User: The target is a transcriptional regulator from Gammaproteobacteria.

Target sequence: MDVQDHAALFKALSEPARLRIIHLLHRRGELCVCDLVEALELPQSAVSRHLAYLRHQRLVTARRAGTWMYYQLAPASPFAARLLDMIGGEADALPALCRDADRLASLAPRSCN

Starting minibinder: GYDEIIRELREAIPQIRSPRLRRDAERALRIAQRLQRGERVSEEDREFLIDFLMFMGAPEELIELIRQ

Folding the sequences together gives this model.
Amino acid sequence: MDVQDHAALFKALSEPARLRIIHLLHRRGELCVCDLVEALELPQSAVSRHLAYLRHQRLVTARRAGTWMYYQLAPASPFAARLLDMIGGEADALPALCRDADRLASLAPRSCN
Amino acid sequence: GYDEIIRELREAIPQIRSPRLRRDAERALRIAQRLQRGERVSEEDREFLIDFLMFMGAPEELIELIRQ
Repeated sequence: MDVQDHAALFKALSEPARLRIIHLLHRRGELCVCDLVEALELPQSAVSRHLAYLRHQRLVTARRAGTWMYYQLAPASPFAARLLDMIGGEADALPALCRDADRLASLAPRSCN
Repeated sequence: GYDEIIRELREAIPQIRSPRLRRDAERALRIAQRLQRGERVSEEDREFLIDFLMFMGAPEELIELIRQ
């Protein structure tokens, strides 16, 4: 990776909504896009645009099952992996991230499919 | 084409438990049905349908059909 690639990673991580998505995915592994929308309490279009951005930056991957998308963290480099681990592993004390996690935990076990 | 878009939305709607997301999907379905009938839709409605198809992960070919 070069300096521009590192800068792009930090730019991708500088948005609160994207940090919240990363935290939820780190916590659960893989999530249906519907569960993300419900846990984050954001419009579906906003969540979709943030996920597309994270996917373009090779921080998440997606698979389609039935009519819905499922996302998980998939950092393309060791540097990106360390950044995502720092975000996911050390953000438990932040109230907004705890509220997202609580909402996710309160959802029924099944997602869109 | 529009038949495929409509089929995808009809399959998705019963799976949505959130009343808000279900309402969004039903709106998207109505817009797709109007387009299939050759009706004109507003740019707002067109963008709404595009955003919802992207949310579902629809193939780019279907999304481009809506963009014209």

All structures and outcomes here are computed predictions, not measurements.

The first round makes F48H and A58V. The binder's Phe48, in helix 3, grazes target Gln44, and its loop residue Ala58 grazes target Arg64. After these mutations, how well does it bind?

Reply: Probably better than before, so this design becomes the incumbent, the base for further mutations. His48 has no lasting target contact, and Val58 still only grazes Arg64. The contacts don't explain the gain, and neither mutation can be credited alone.

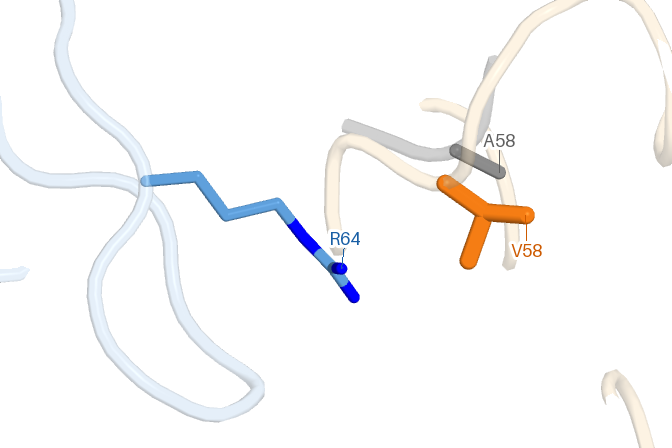
A58V beside target Arg64, with the old side chain gray, the new one orange and the target blue. Each close-up shows one of several predicted models, with close polar atoms joined by dashes; the description keeps to bonds found in a majority of the models.

User: Binder Glu8, in helix 1, forms a salt bridge with target Arg64. How does E8D change affinity?

Reply: It probably lowers it, and the incumbent stays. Asp8 only brushes Arg64, and binder Gly57 loses its backbone hydrogen bond to that arginine. Aspartate keeps the charge but is one carbon shorter, which may make the pairing harder to arrange.

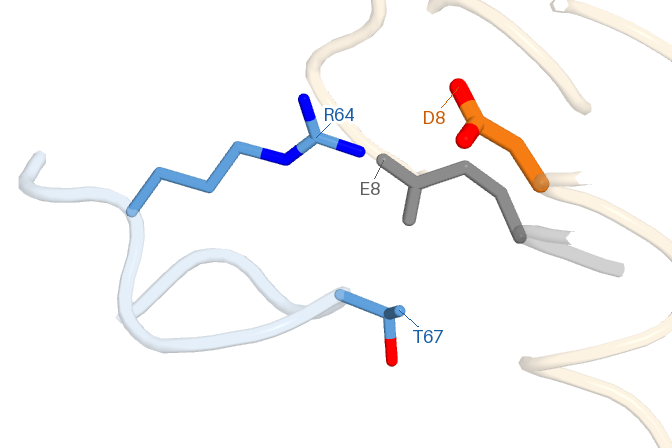
E8D with target Arg64 and Thr67.

User: Now E8D shortens that same bridging residue alongside F52L, in helix 3, where Phe52 rests against target Gln44. Does the pair undermine what the incumbent does well?

Reply: Yes, the prediction is that it does. Asp8 manages the salt bridge this time and Leu52 still meets Gln44, but binder Gln15 loses its hydrogen bond to target Thr67. Keeping the bridge is apparently not enough.

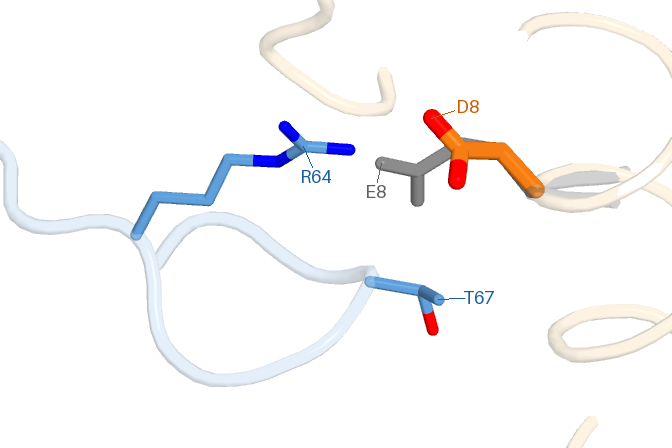
E8D near target Arg64 and Thr67.

User: Binder Leu21, in helix 2, lies against target Cys34 and Gln44, while Val58 skims target Arg64. Would L21I with V58T make a stronger or weaker binder?

Reply: Weaker, as modelled. Ile21 keeps Cys34 but trades Gln44 for target Val37 and Glu38, and Thr58 still skims Arg64. New salt bridges join binder Arg20 to Glu38 and binder Asp51 to target Arg49, so the contacts offer no clear reason for the decline.

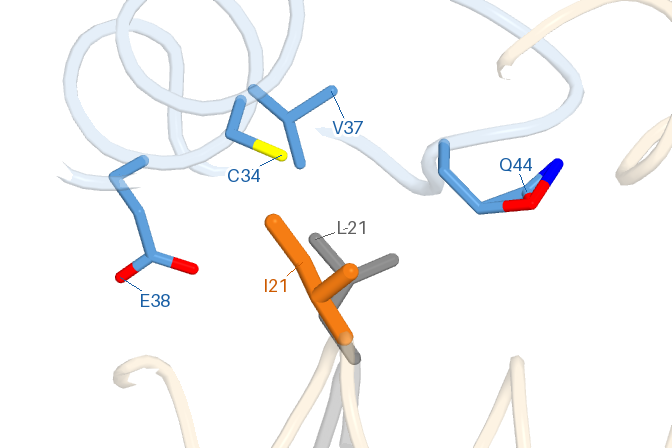
L21I among target Cys34, Val37, Glu38 and Gln44.

User: In binder helix 1, Glu8 pairs with target Arg64 and Gln15 hydrogen-bonds to target Thr67 and Trp68. In helix 3, Phe55 nestles among target Val33, Cys34, Val37, Gln44 and Trp68. E8R, Q15R and F55T: good idea or bad?

Reply: Bad idea; predicted binding drops. Arg8 puts positive charge beside Arg64, and Arg15 only brushes target Ser111 and Asn113. Thr55 keeps Val33 and Gln44 and adds a hydrogen bond between its backbone and that of target Met69.

Binder Met56 loses its backbone bond to Arg64, though binder Arg20 gains a bond to the Val37 backbone and binder Asp51 engages target Gln44 and Arg49. Repulsion and lost hydrophobic contact plausibly outweigh those gains.

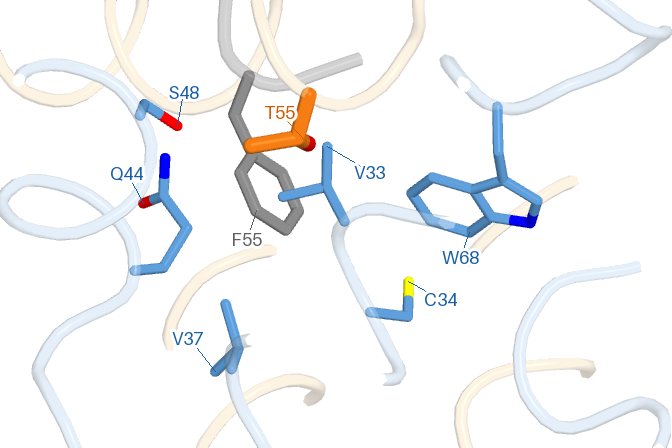
F55T with target Val33, Cys34, Val37, Gln44 and Trp68.

User: E8Y, A12I and F55W replace the bridging Glu8, the nestled Phe55, and Ala12, which sits in helix 1 against target Trp68. How well does this version bind?

Reply: Probably far less well. The prediction cannot place it reliably on the target, so there are no new contacts to read. Losing the charge while enlarging all three side chains may spoil the fit.

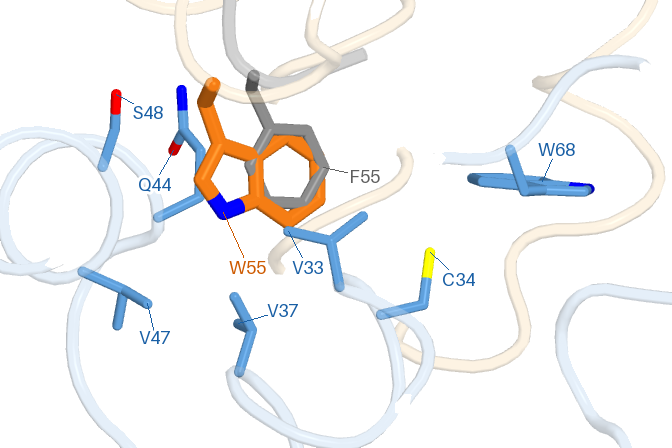
F55W with target Val33, Cys34, Val37, Gln44 and Trp68.

User: How does F55R alone change affinity, replacing the ring that touches target Val33, Cys34, Val37, Gln44 and Trp68?

Reply: It probably lowers it sharply, and no dependable bound arrangement emerges. This round isolates position 55. The patch is largely nonpolar, so it likely suits a phenyl ring and offers little compensation for stripping water from a charged arginine.

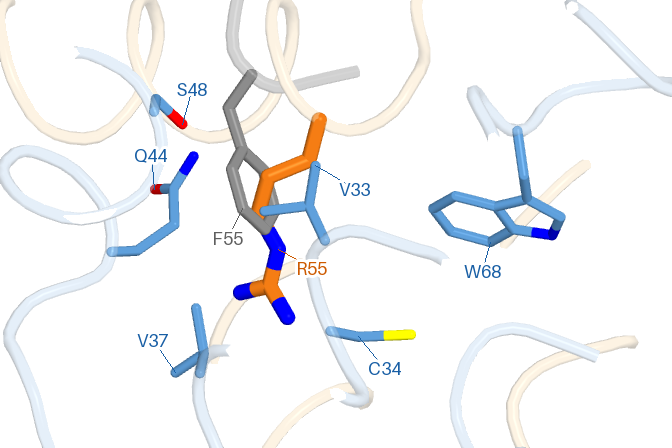
F55R with target Val33, Cys34, Val37, Gln44 and Trp68.

User: The binder holds target Arg64 through Glu8's charge and the backbone of loop residue Gly57. Do E8R and G57H undermine the incumbent?

Reply: Yes, severely, in the prediction. Arg8 makes no stable contact. His57 keeps the backbone bond, leans on target Met69 and hydrogen-bonds to target Tyr71, while binder Gln15 settles against target Trp68. The missing salt bridge may outweigh these additions, and the loop may also need glycine's flexibility.

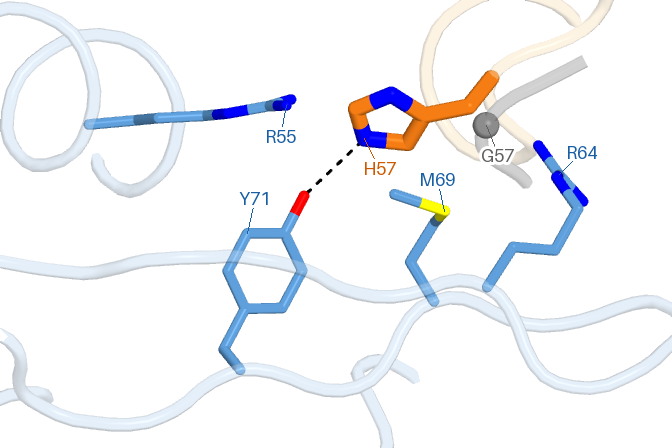
G57H with target Arg55, Arg64, Met69 and Tyr71.

User: Next are A12Y, F55I and M56Q. All three original residues touch target Trp68, and Met56, in helix 3, also makes a backbone hydrogen bond to target Arg64. Stronger or weaker?

Reply: Much weaker, by the computation, with no trustworthy placement on the target. Changing so much of the nonpolar surface around Trp68 may dismantle the interface's core, though the blame cannot be divided.

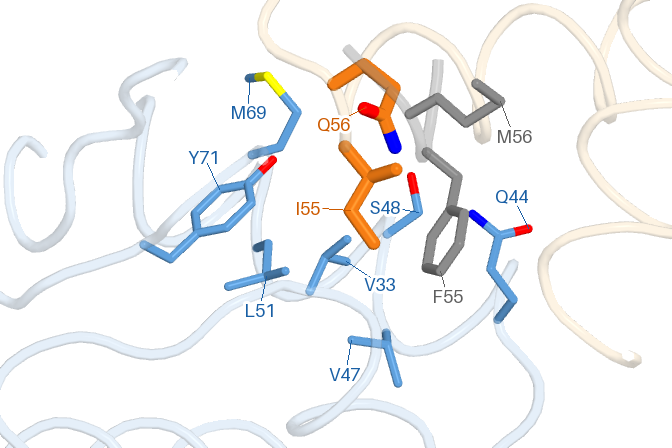
F55I and M56Q with target Val33, Gln44, Met69 and Tyr71.

User: E8Q and M56V, where Glu8 bridges to target Arg64 and Met56 contacts both it and target Trp68: good or bad for binding?

Reply: Bad; binding is expected to drop. Neutral Gln8 hydrogen-bonds to Arg64, and Val56 only skirts target Arg64, Thr67, Trp68 and Met69. Binder Asp51 gains a salt bridge to target Arg49, but that seemingly cannot replace glutamate's charge and methionine's reach.

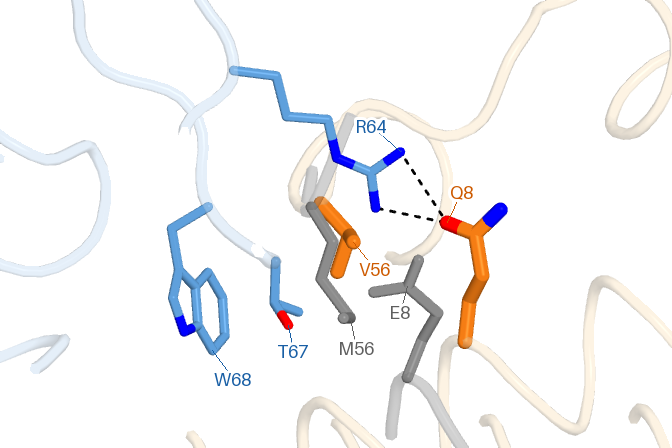
M56V and E8Q with target Arg64, Thr67 and Trp68.

User: Binder Glu11, in helix 1, rests on target Thr67, loop residue Ile16 on target Trp68, and Glu8 pairs with target Arg64. After E8R, E11N and I16A, how well does it bind?

Reply: Probably much less well. Arg8 sits near the like-charged Arg64, Asn11 and Ala16 hardly reach the old partners, and binder Met56 loses its backbone bond to Arg64. Repulsion and looser packing could both contribute.

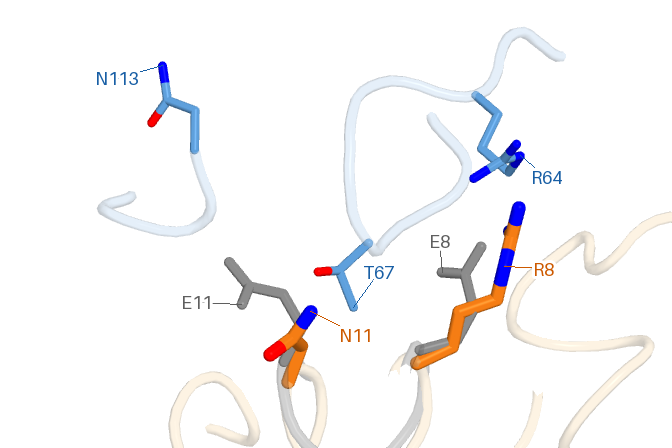
E8R and E11N with target Arg64, Thr67 and Asn113.

User: Binder Ala12 sets its methyl group against target Trp68. What does A12V alone do to affinity?

Reply: It probably lowers it. Val12 touches target Thr67 as well as Trp68, but binder Met56 no longer lies against the tryptophan. The likely reading is that space is tight, and a branched side chain disturbs a useful neighbouring contact.

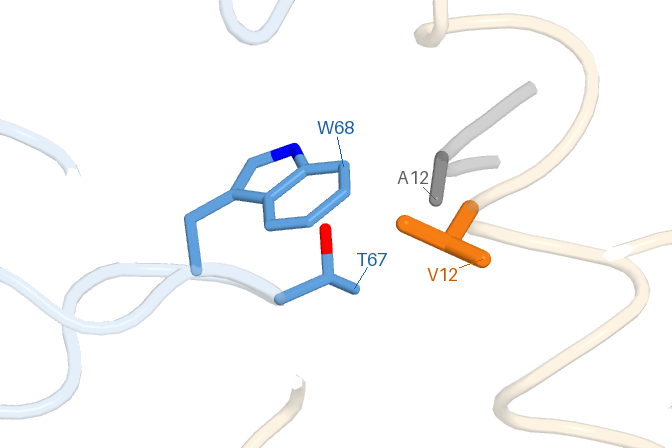
A12V with target Thr67 and Trp68.

User: Binder Glu11 lies on target Thr67, Asp24 in helix 2 grazes target Gln44, and Phe55 covers the nonpolar patch. Do E11L, D24S and F55Y undermine the incumbent?

Reply: Yes, predicted binding falls steeply, and the binder's position becomes uncertain. Tyrosine adds only a hydroxyl, but burying one without a hydrogen-bond partner is costly. That could apply here, although the other mutations may share responsibility.

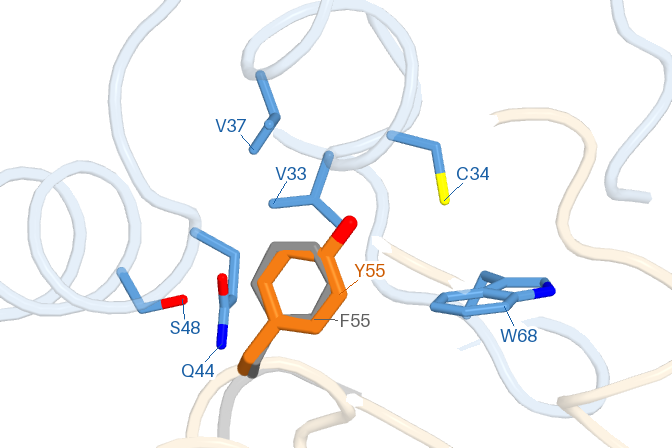
F55Y with target Val33, Cys34, Val37, Gln44 and Trp68.

User: Binder Met56 touches target Trp68 and bonds through its backbone to target Arg64, which Val58 skims. Would you call M56L with V58T stronger or weaker?

Reply: Weaker, as predicted. Both new residues keep those contacts, binder Gln15 gains packing against Trp68, and binder Asp51 bridges to target Arg49. However, Gly57, between the mutations, loses its backbone bond to Arg64, suggesting an unfavorable shift in the loop.

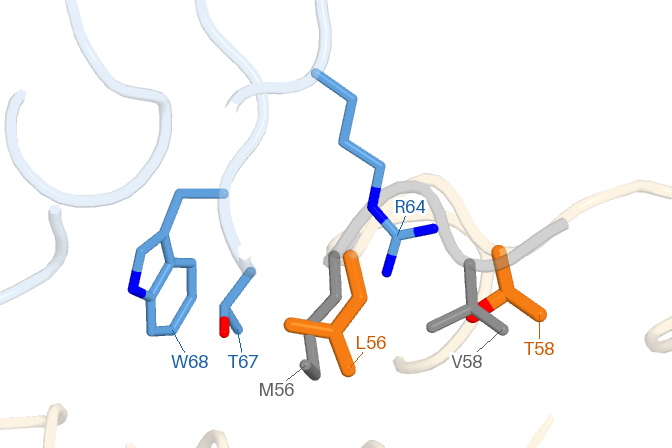
M56L and V58T with target Arg64, Thr67 and Trp68.

User: Binder Pro14, in helix 1, has no consistent contact with the target. P14R: good idea or bad?

Reply: Good idea; predicted affinity rises, and P14R joins F48H and A58V in the incumbent. Arg14 has no consistent contact either, so the benefit looks indirect. Proline lacks the backbone hydrogen that helices use for bonding, and replacing it may steady the stretch carrying binder Ala12, Gln15 and Ile16.

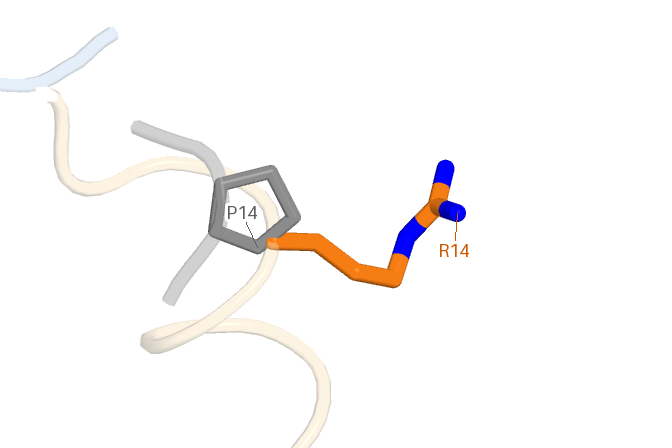
P14R, with no target residue near enough to draw.

User: Binder Glu8 still pairs with target Arg64, and Val58 lightly touches it. After E8K and V58I, how well does the design bind?

Reply: Probably less well than the incumbent. Lys8 finds no stable partner, while Ile58 keeps the light touch. Reversing the charge and losing the salt bridge is the likelier cause, though this round doesn't isolate it.

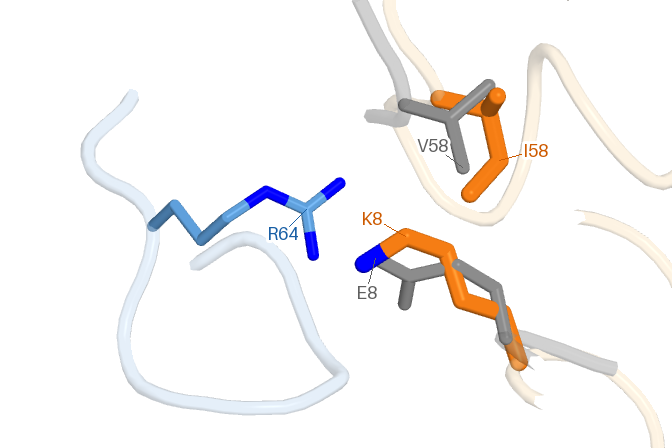
E8K and V58I with target Arg64.

User: Binder Gln36, in helix 2, has no regular partner on the target. How does Q36K change affinity?

Reply: It probably leaves it about the same, so the incumbent keeps Gln36. Lys36 has no regular partner either. A salt bridge from binder Asp51 to target Arg49 appears, without evident benefit.

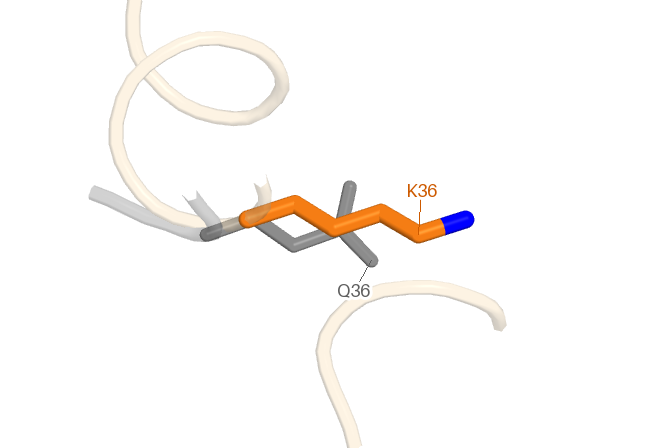
Q36K, with no target residue within drawing range.

User: Binder Ile31, in helix 2, and Glu43 and Met54, in helix 3, all lack persistent target contacts. Do I31V, E43A and M54I undermine the incumbent?

Reply: No, they are predicted to build on it, and all three are kept. The new residues also lack persistent contacts, leaving the gain unexplained by the interface. Better packing or helix stability within the binder is possible, but no single mutation can claim it.

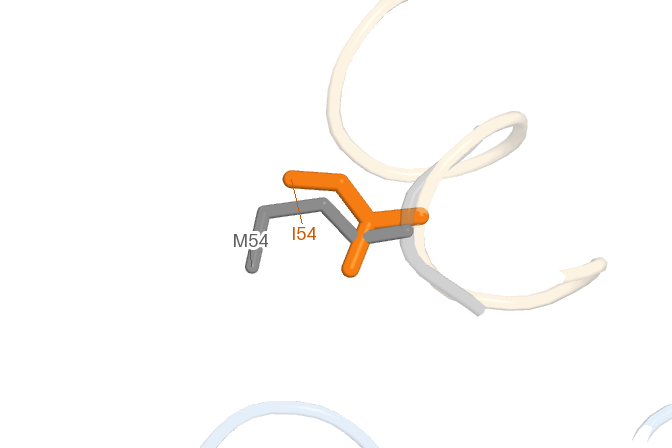
M54I, with no target residue close enough to show.

User: E8L swaps the glutamate bridging to target Arg64 for leucine. Is the result a stronger or weaker binder?

Reply: Weaker, in the prediction, so the incumbent stands. Leu8 scarcely meets Arg64, and binder Leu21 loses contact with target Gln44. Leucine offers similar bulk without charge, suggesting that electrostatic attraction is what this position contributes.

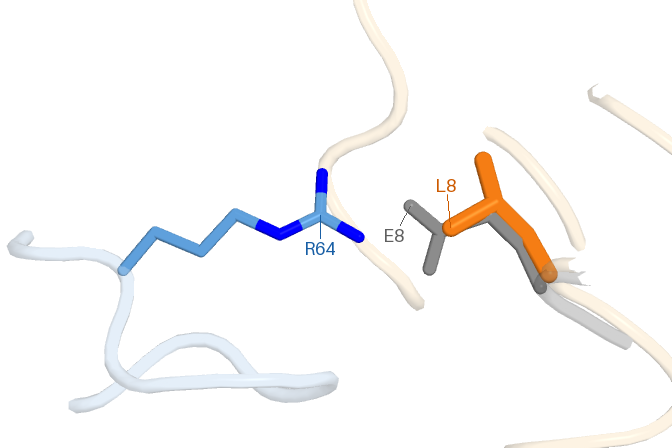
E8L with target Arg64.

User: Which design is best overall?

Reply: The one carrying P14R, I31V, E43A, F48H, M54I and A58V. It is predicted to bind far better than the start, with a confidently modelled interface.

Final sequence: GYDEIIRELREAIRQIRSPRLRRDAERALRVAQRLQRGERVSAEDREHLIDFLIFMGVPEELIELIRQ

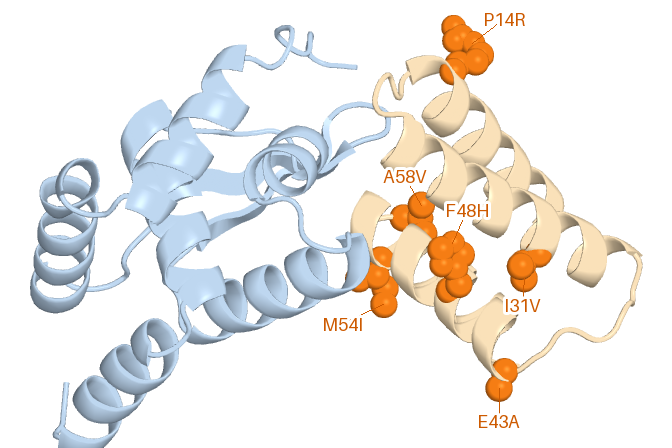
The final complex, with the target pale blue, the binder pale orange and the mutated side chains as orange spheres.

User: What does this target want from a binder?

Reply: The predictions favor a closely fitted nonpolar core. Binder Phe55 covers target Val33, Cys34, Val37, Gln44 and Trp68, supported by Leu21 and Phe52. Around Trp68, the binder does best with a small Ala12 and hydrophobic Ile16 and Met56.

They also favor a polar rim. Target Arg64 takes a salt bridge from binder Glu8 and backbone hydrogen bonds from Met56 and Gly57. Binder Gln15 bonds to target Thr67 and Trp68, while binder Ser18 and Arg20 engage target Glu38.

The predictions argue against shortening, neutralizing or reversing Glu8, enlarging Ala12, or replacing Phe55, although only arginine is tested alone there. Extra contacts, such as a bridge to target Arg49, are no guarantee of improvement. The favored approach is to preserve the core and rim while refining binder positions with little or no target contact.